User: The only tryptophan in my target, a YlxM family DNA-binding protein from an unclassified Spiroplasma, sits in a loop beside a mostly helical binding site.

The target is MKMWDLSKTNELNLLYDLYGKLLTPKQQKYFSLYLMENFSLQEIANELNVSRSAVHDAISKIINILNTYEEKMQLLAKDIRRKTLYAYYENETEANVEMLIAELRKID

The starting nanobody, numbered sequentially along its chain, is EVQLVESGGGLVQAGGSLRLSCAASGSIGIILSRRWYRQAPGKQRELVASISLVGSTNYVDSVKGRFTISRDNAENTLYLQMNSLKPEDTAVYYCWDNIFSDDDDEYWGQGTQVTVSS

Structure prediction before any mutation:
Amino acid sequence: MKMWDLSKTNELNLLYDLYGKLLTPKQQKYFSLYLMENFSLQEIANELNVSRSAVHDAISKIINILNTYEEKMQLLAKDIRRKTLYAYYENETEANVEMLIAELRKID
Amino acid sequence: EVQLVESGGGLVQAGGSLRLSCAASGSIGIILSRRWYRQAPGKQRELVASISLVGSTNYVDSVKGRFTISRDNAENTLYLQMNSLKPEDTAVYYCWDNIFSDDDDEYWGQGTQVTVSS
């Protein structure tokens, strides 16, 4: 696991995993080149035969869309909360099931 | 280009509070993550608190429960509410932004002095 391999990239990958299918196919192409292929903006521009500024604008729009989805739906925040609870309770031999269930209900 | 300007530092008695602000201005793209760092005399700069694009926060253990990081995306302003201040919190506090671009666009402020007297 890369420590902070890129705090921006890690969070954007998580958002894309959750919401990427709501993007248009063209937006998915732009963002996969940026995140998964690690293309620079100029490399994406060359690949798609568009200007570098058009790539910047497209990716900026996608980031705003993904952030708006998370703002309204909170799927990433809820997933992080669940995983935190899993990590805390998975080593408990006498787990307080009532407390675990209560914390899970606050998420959902 | 982007400029980060910290404010809100000063001299405060132990147990007191300060609220630091960091205003971002210039040709601002999307600010992905934001952090407060501090550097005490003779020590290395250390991370104090961070906040992600979606508002996820992290703190160094020594400030948990006393400091609160927050961001106002509409005003491009980052805050650090510092309560129950201790002399060991004395440092120059710096804001840091990661702004979307090709790679590695990190911006630093010039810092604001916080001095906590006993």
């Amino acid at each position: 696991m890369k420590m902070w391999d890129l705090s921006k990239t890690n969070e954007l990958n998580l958002l894309y995993d959750l919401y990427g299918k709501l993007l248009t196919p063209k937006q998915q192409k732009y963002f996969s080149l940026y995140l998964m292929e690690n293309f620079s903006l100029q490399e994406i521009a060359n690949e798609l035969n568009v200007s570098r500024s058009a790539v910047h604008d497209a990716i900026s729009k996608i980031i705003n869309i993904l952030n708006t989805y998370e703002e309204k739906m909170q799927l990433l925040a809820k997933d992080i909360r669940r995983k935190t609870l899993y990590a805390y309770y998975e080593n408990e031999t006498e787990a307080n099931v009532e407390m675990l269930i209560a914390e899970l209900r606050k998420i959902d | 280009e982007v400029q980060l300007v910290e404010s809100g530092g000063g001299l405060v008695q132990a147990g007191g509070s300060l609220r630091l602000s960091c205003a971002a201005s210039g040709s601002i793209g999307i600010i992905l993550s934001r952090r407060w760092y501090r550097q005490a005399p003779g020590k290395q700069r250390e991370l104090v608190a961070s906040i992600s694009l979606v508002g996820s926060t992290n703190y160094v253990d020594s400030v948990k429960g006393r400091f609160t990081i927050s961001r106002d995306n509409a005003e491009n302003t980052l805050y650090l509410q510092m309560n129950s201040l201790k002399p060991e919190d004395t440092a120059v506090y710096y804001c840091w932004d990661n702004i979307f671009s090709d790679d590695d666009d990190e911006y630093w402020g010039q810092g604001t002095q916080v001095t906590v007297s006993s």

Expert: Every structure and binding outcome here is computed, not measured. Each design is compared with the best design so far.

User: Would you expect R to Q at position 35 to loosen the binder's hold?

Expert: No, the predicted hold tightens. In CDR1, R35 only grazes target S7, whereas glutamine rests against that tryptophan, W4. A shorter, neutral side chain may fit better here. Q35 is kept.

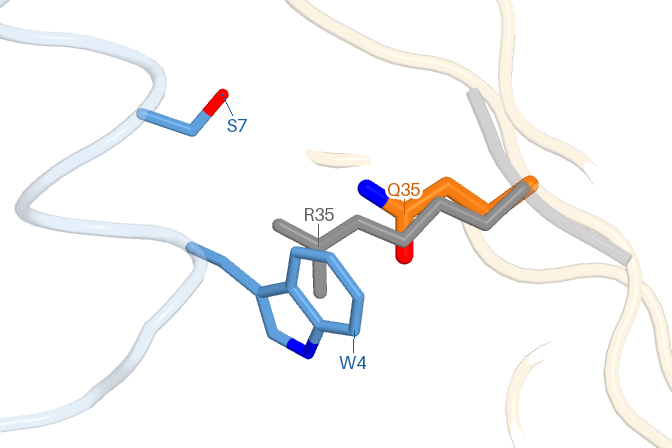
R to Q at position 35 near target W4 and S7, with the old side chain gray, the new one orange and target residues blue. In every panel, a dashed line is a polar contact in that particular model; the text follows the consensus of the predictions, so the two can differ.

User: Say we make F to A at position 100. Gain, loss or no real change?

Expert: A large predicted loss. This CDR3 ring nestles among target Y34, L41, H56, I59 and I63. With alanine, no reliable bound structure emerges, suggesting the ring anchors the interface.

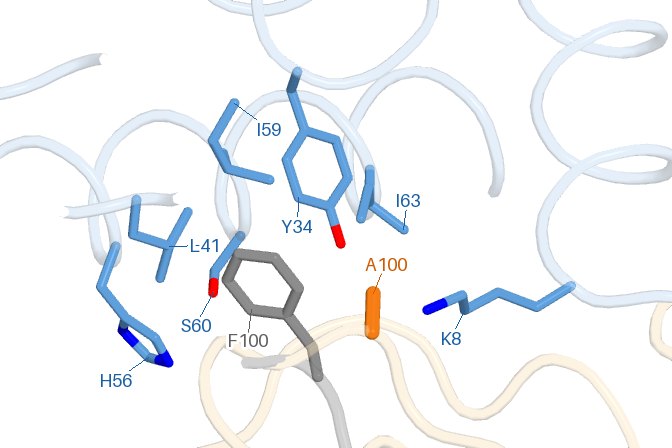
F to A at position 100, with target Y34, L41, H56, I59 and I63.

User: Does V to H at position 54 reduce binding?

Expert: Yes, sharply, in the prediction. V54 in CDR2 lies against target E11, L15 and E70. Histidine leaves the binder without a dependable placement, perhaps because its ring is too bulky.

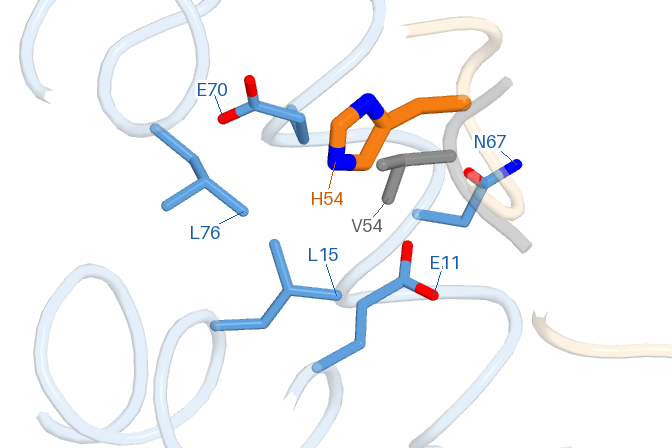
V to H at position 54, with target E11, L15 and E70.

User: Is the design with S to I at position 56 a weaker or stronger partner?

Expert: Stronger, as modelled. This CDR2 serine has no lasting contact, while isoleucine reaches target L76 and I80, probably burying hydrophobic surface. I56 carries forward.

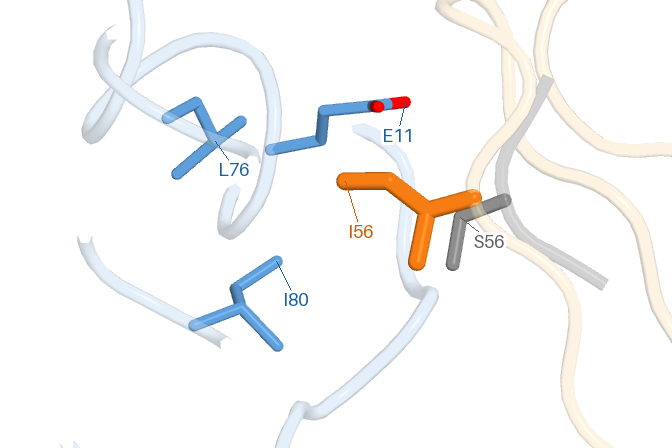
S to I at position 56, with target L76 and I80.

User: Would V to T at position 54, with N to Y at position 98, improve on the best design so far?

Expert: Yes, a predicted improvement. Threonine matches valine in size and still touches target L15 and E70, but gives up N67 and hydrogen-bonds to E11 through both side chain and backbone. In CDR3, Y98 lies against target K8, as asparagine does. Binder L32 shifts from K8 to L12, while S33 meets target S7 and W96 meets K8. Both mutations stay, though their contributions can't be separated here.

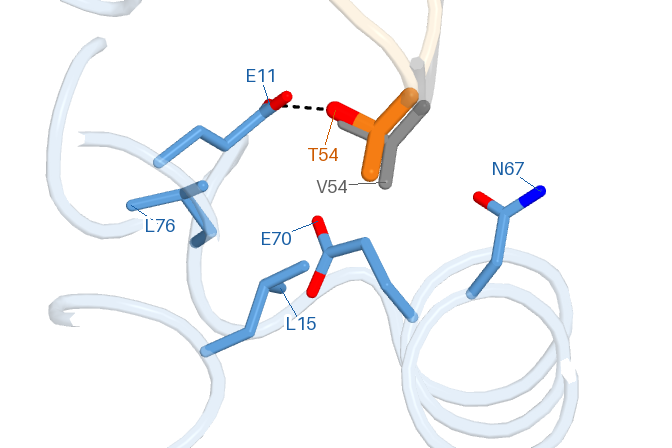
V to T at position 54, with target E11, L15, N67 and E70.

User: Following N to K at position 58 and Y to E at position 98, how does binding compare?

Expert: It is predicted to be worse. CDR2 position 58 trades a glancing touch on target W4 for contact with M3. E98 still meets target K8, but binder L32 leaves L12 and I63 for K8. Either mutation could be responsible.

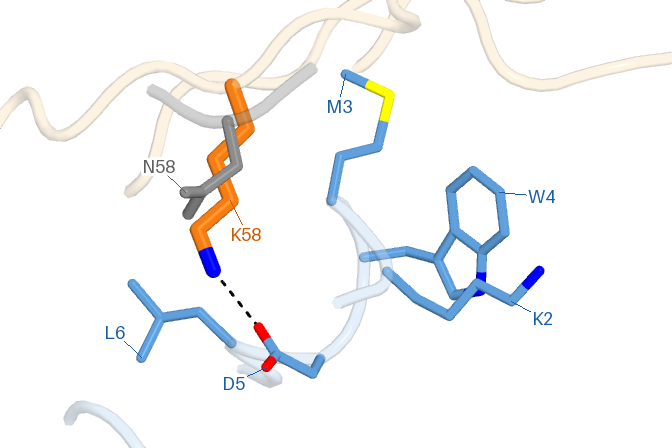
N to K at position 58, with target M3 and W4.

User: Would you expect I to V at position 30, with L to V at position 32, to loosen the hold?

Expert: Yes, the modelled hold loosens greatly. In CDR1, V30 keeps target S60 and I63, but V32 exchanges L12 and I63 for W4 and K8. The shorter pair may cover the hydrophobic helix surfaces less well.

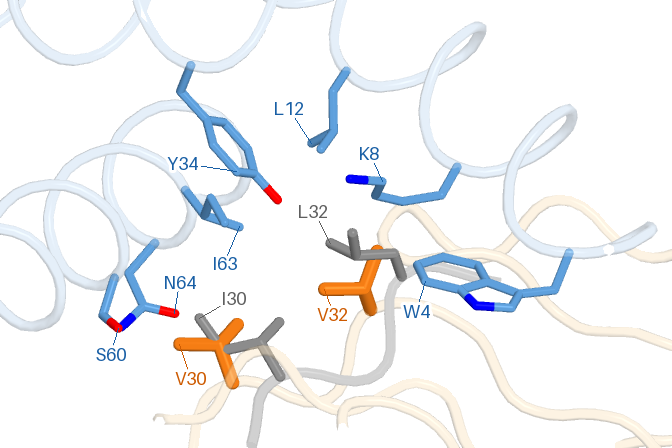
I to V at position 30 and L to V at position 32, with target W4, K8, L12, S60 and I63.

User: Say we make F to L at position 100. Gain, loss or no real change?

Expert: A large computed loss. Leucine retains most of the ring's neighbours and adds a backbone hydrogen bond to target H56, but misses I63. Binder W96 and E106 also lose target K8. Hydrophobicity alone seems insufficient without the ring's size and shape.

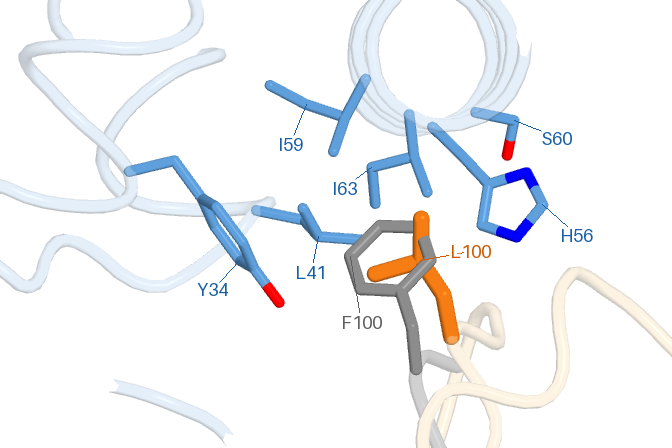
F to L at position 100, with target Y34, L41, H56, I59, S60 and I63.

User: Does S to H at position 101, with E to R at position 106, reduce binding?

Expert: Yes, predicted binding falls. In CDR3, S101 brushes target L41 and H56, while histidine finds no steady partner. Arginine gives up E106's salt bridge to target K8 and lies on W4. The charge reversal is a plausible but unisolated cause.

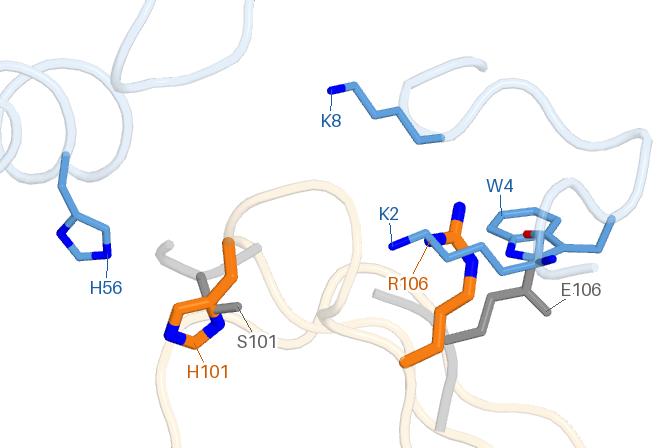
S to H at position 101 and E to R at position 106, with target W4, K8 and H56.

User: Is the design with L to H at position 53 a weaker or stronger partner?

Expert: Much weaker, by prediction. This CDR2 position keeps its backbone hydrogen bond to target E11 and its contact with N67, even adding a hydrogen bond there. Binder S33 loses target S7, but the contacts don't explain so large a drop.

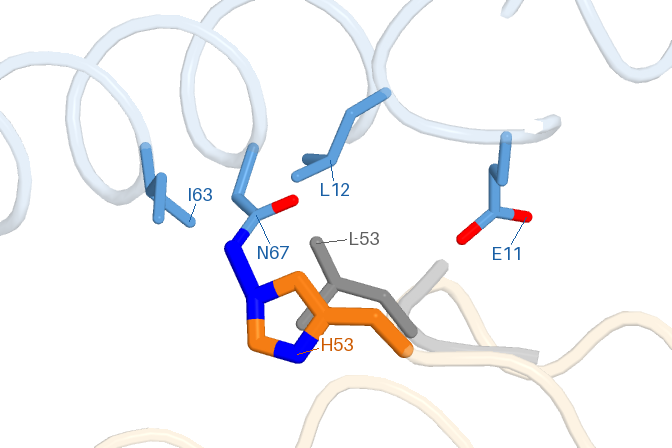
L to H at position 53, with target E11 and N67.

User: Would S to D at position 52, with D to K at position 102, improve on the best design so far?

Expert: No, it is a major predicted setback. S52 in CDR2 touches target L6 and hydrogen-bonds to E11, and D102 in CDR3 makes a backbone hydrogen bond with target R52. The mutant has no trustworthy bound arrangement. Each mutation puts like charges together, so either could repel the target.

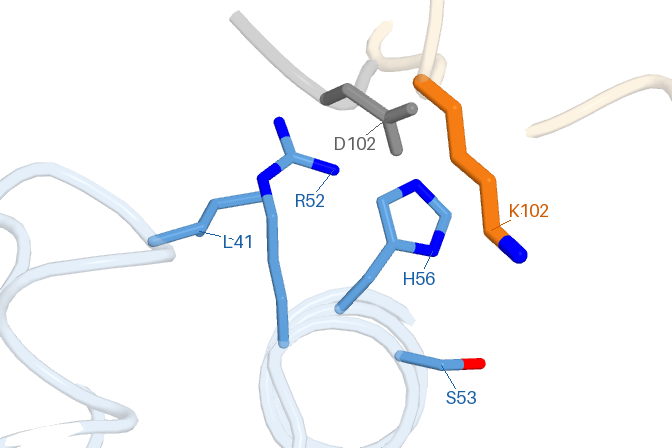
D to K at position 102, with target L41, R52 and H56.

User: Following Y to A at position 98, how does binding compare?

Expert: It is computed to be worse. Tyrosine lies against target K8, whereas alanine makes no stable contact, presumably lacking the reach.

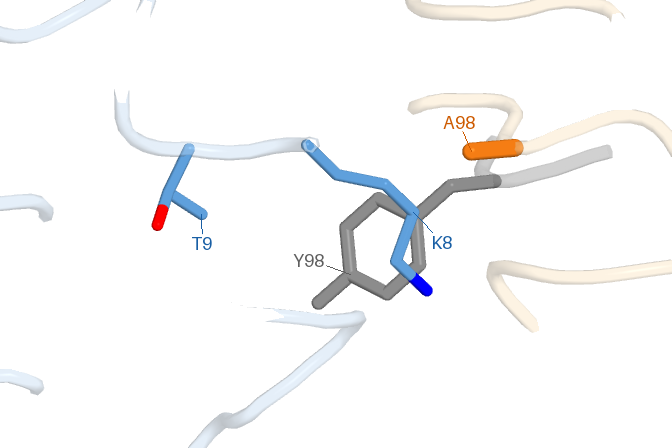
Y to A at position 98, with target K8 and T9.

User: Would you expect S to T at position 101 to loosen the hold?

Expert: No, the predicted hold is about the same. Both residues only skim target L41 and H56, so the extra methyl seems to matter little. S101 stays.

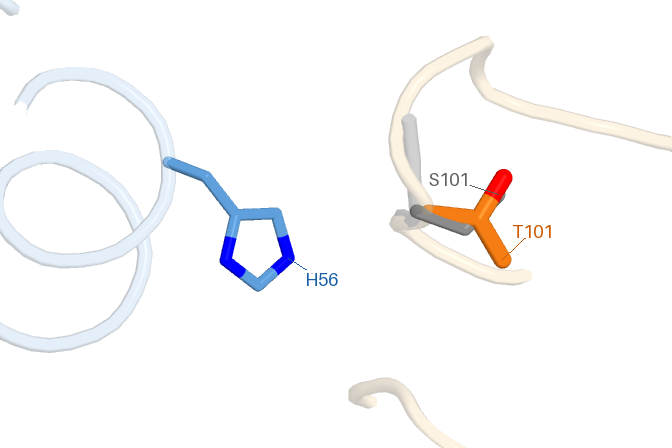
S to T at position 101, with target H56.

User: Say we make S to I at position 52. Gain, loss or no real change?

Expert: A large modelled loss. Isoleucine touches target L6, S7 and E11 but cannot supply serine's hydrogen bond to E11. It probably crowds the carboxylate while depriving it of a partner.

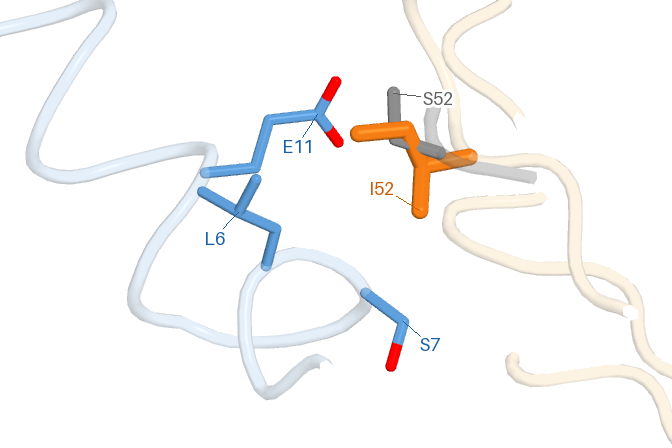
S to I at position 52, with target L6, S7 and E11.

User: Does S to I at position 52, with Y to E at position 98, reduce binding?

Expert: Yes, predicted binding drops steeply. I52 again lacks the hydrogen bond to target E11. Binder E98 and D104 form salt bridges with target K8, while W96 and E106 lose it. The new charge pairs don't appear to offset I52.

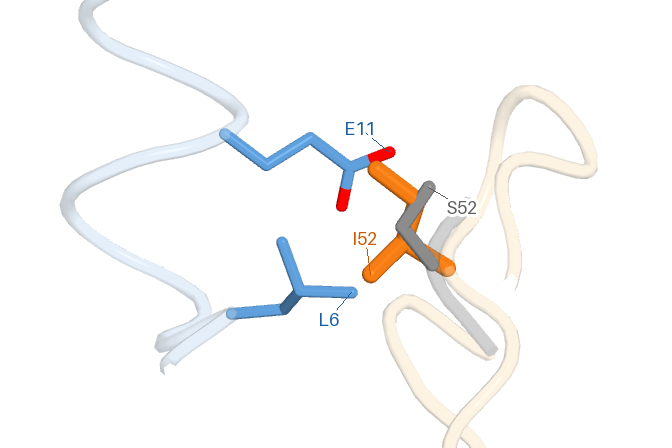
S to I at position 52, with target L6 and E11.

User: Is the design with Y to T at position 98 a weaker or stronger partner?

Expert: Far weaker, as computed. Threonine loses tyrosine's contact with target K8, and binder W96 and E106 lose K8 too. The ring may help hold that lysine among its partners.

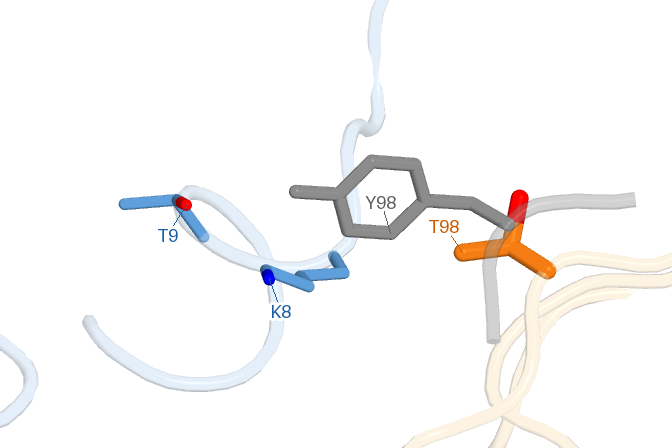
Y to T at position 98, with target K8 and T9.

User: Which design comes out best?

Expert: The one carrying Q35, T54, I56 and Y98. It has a confidently modelled interface and is predicted to bind far better than the start.

Its sequence is EVQLVESGGGLVQAGGSLRLSCAASGSIGIILSRQWYRQAPGKQRELVASISLTGITNYVDSVKGRFTISRDNAENTLYLQMNSLKPEDTAVYYCWDYIFSDDDDEYWGQGTQVTVSS

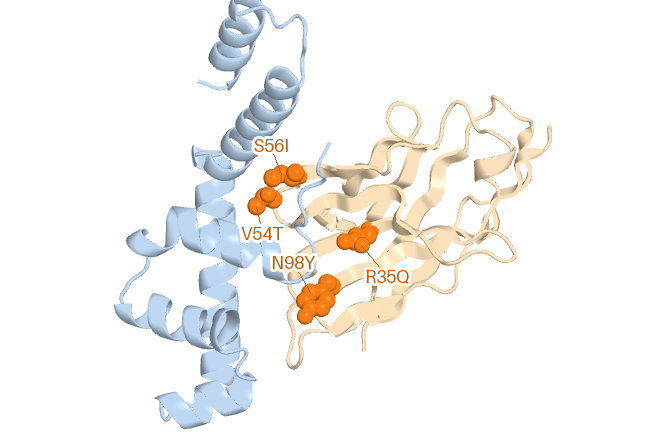
The final complex, with the target pale blue, the binder pale orange and side chains that differ from the start as orange spheres.

User: What does this target want from a binder?

Expert: The predictions favor phenylalanine at binder position 100, amid target Y34, L41, H56, I59 and I63. Around target E11, they favor small hydroxyl side chains at 52 and 54, with leucine between them. Target K8 suits tyrosine at 98, alongside W96 and acidic E106. Binder I30, L32 and I56 cover hydrophobic helix surfaces, and glutamine is preferred to arginine at 35.

They disfavor shrinking 98, 100 or the 30 and 32 pair, histidine at 53 or 54, and isoleucine at 52. Like charges facing target K8, E11 or R52 also look risky, though those mutations appear only in combination with others.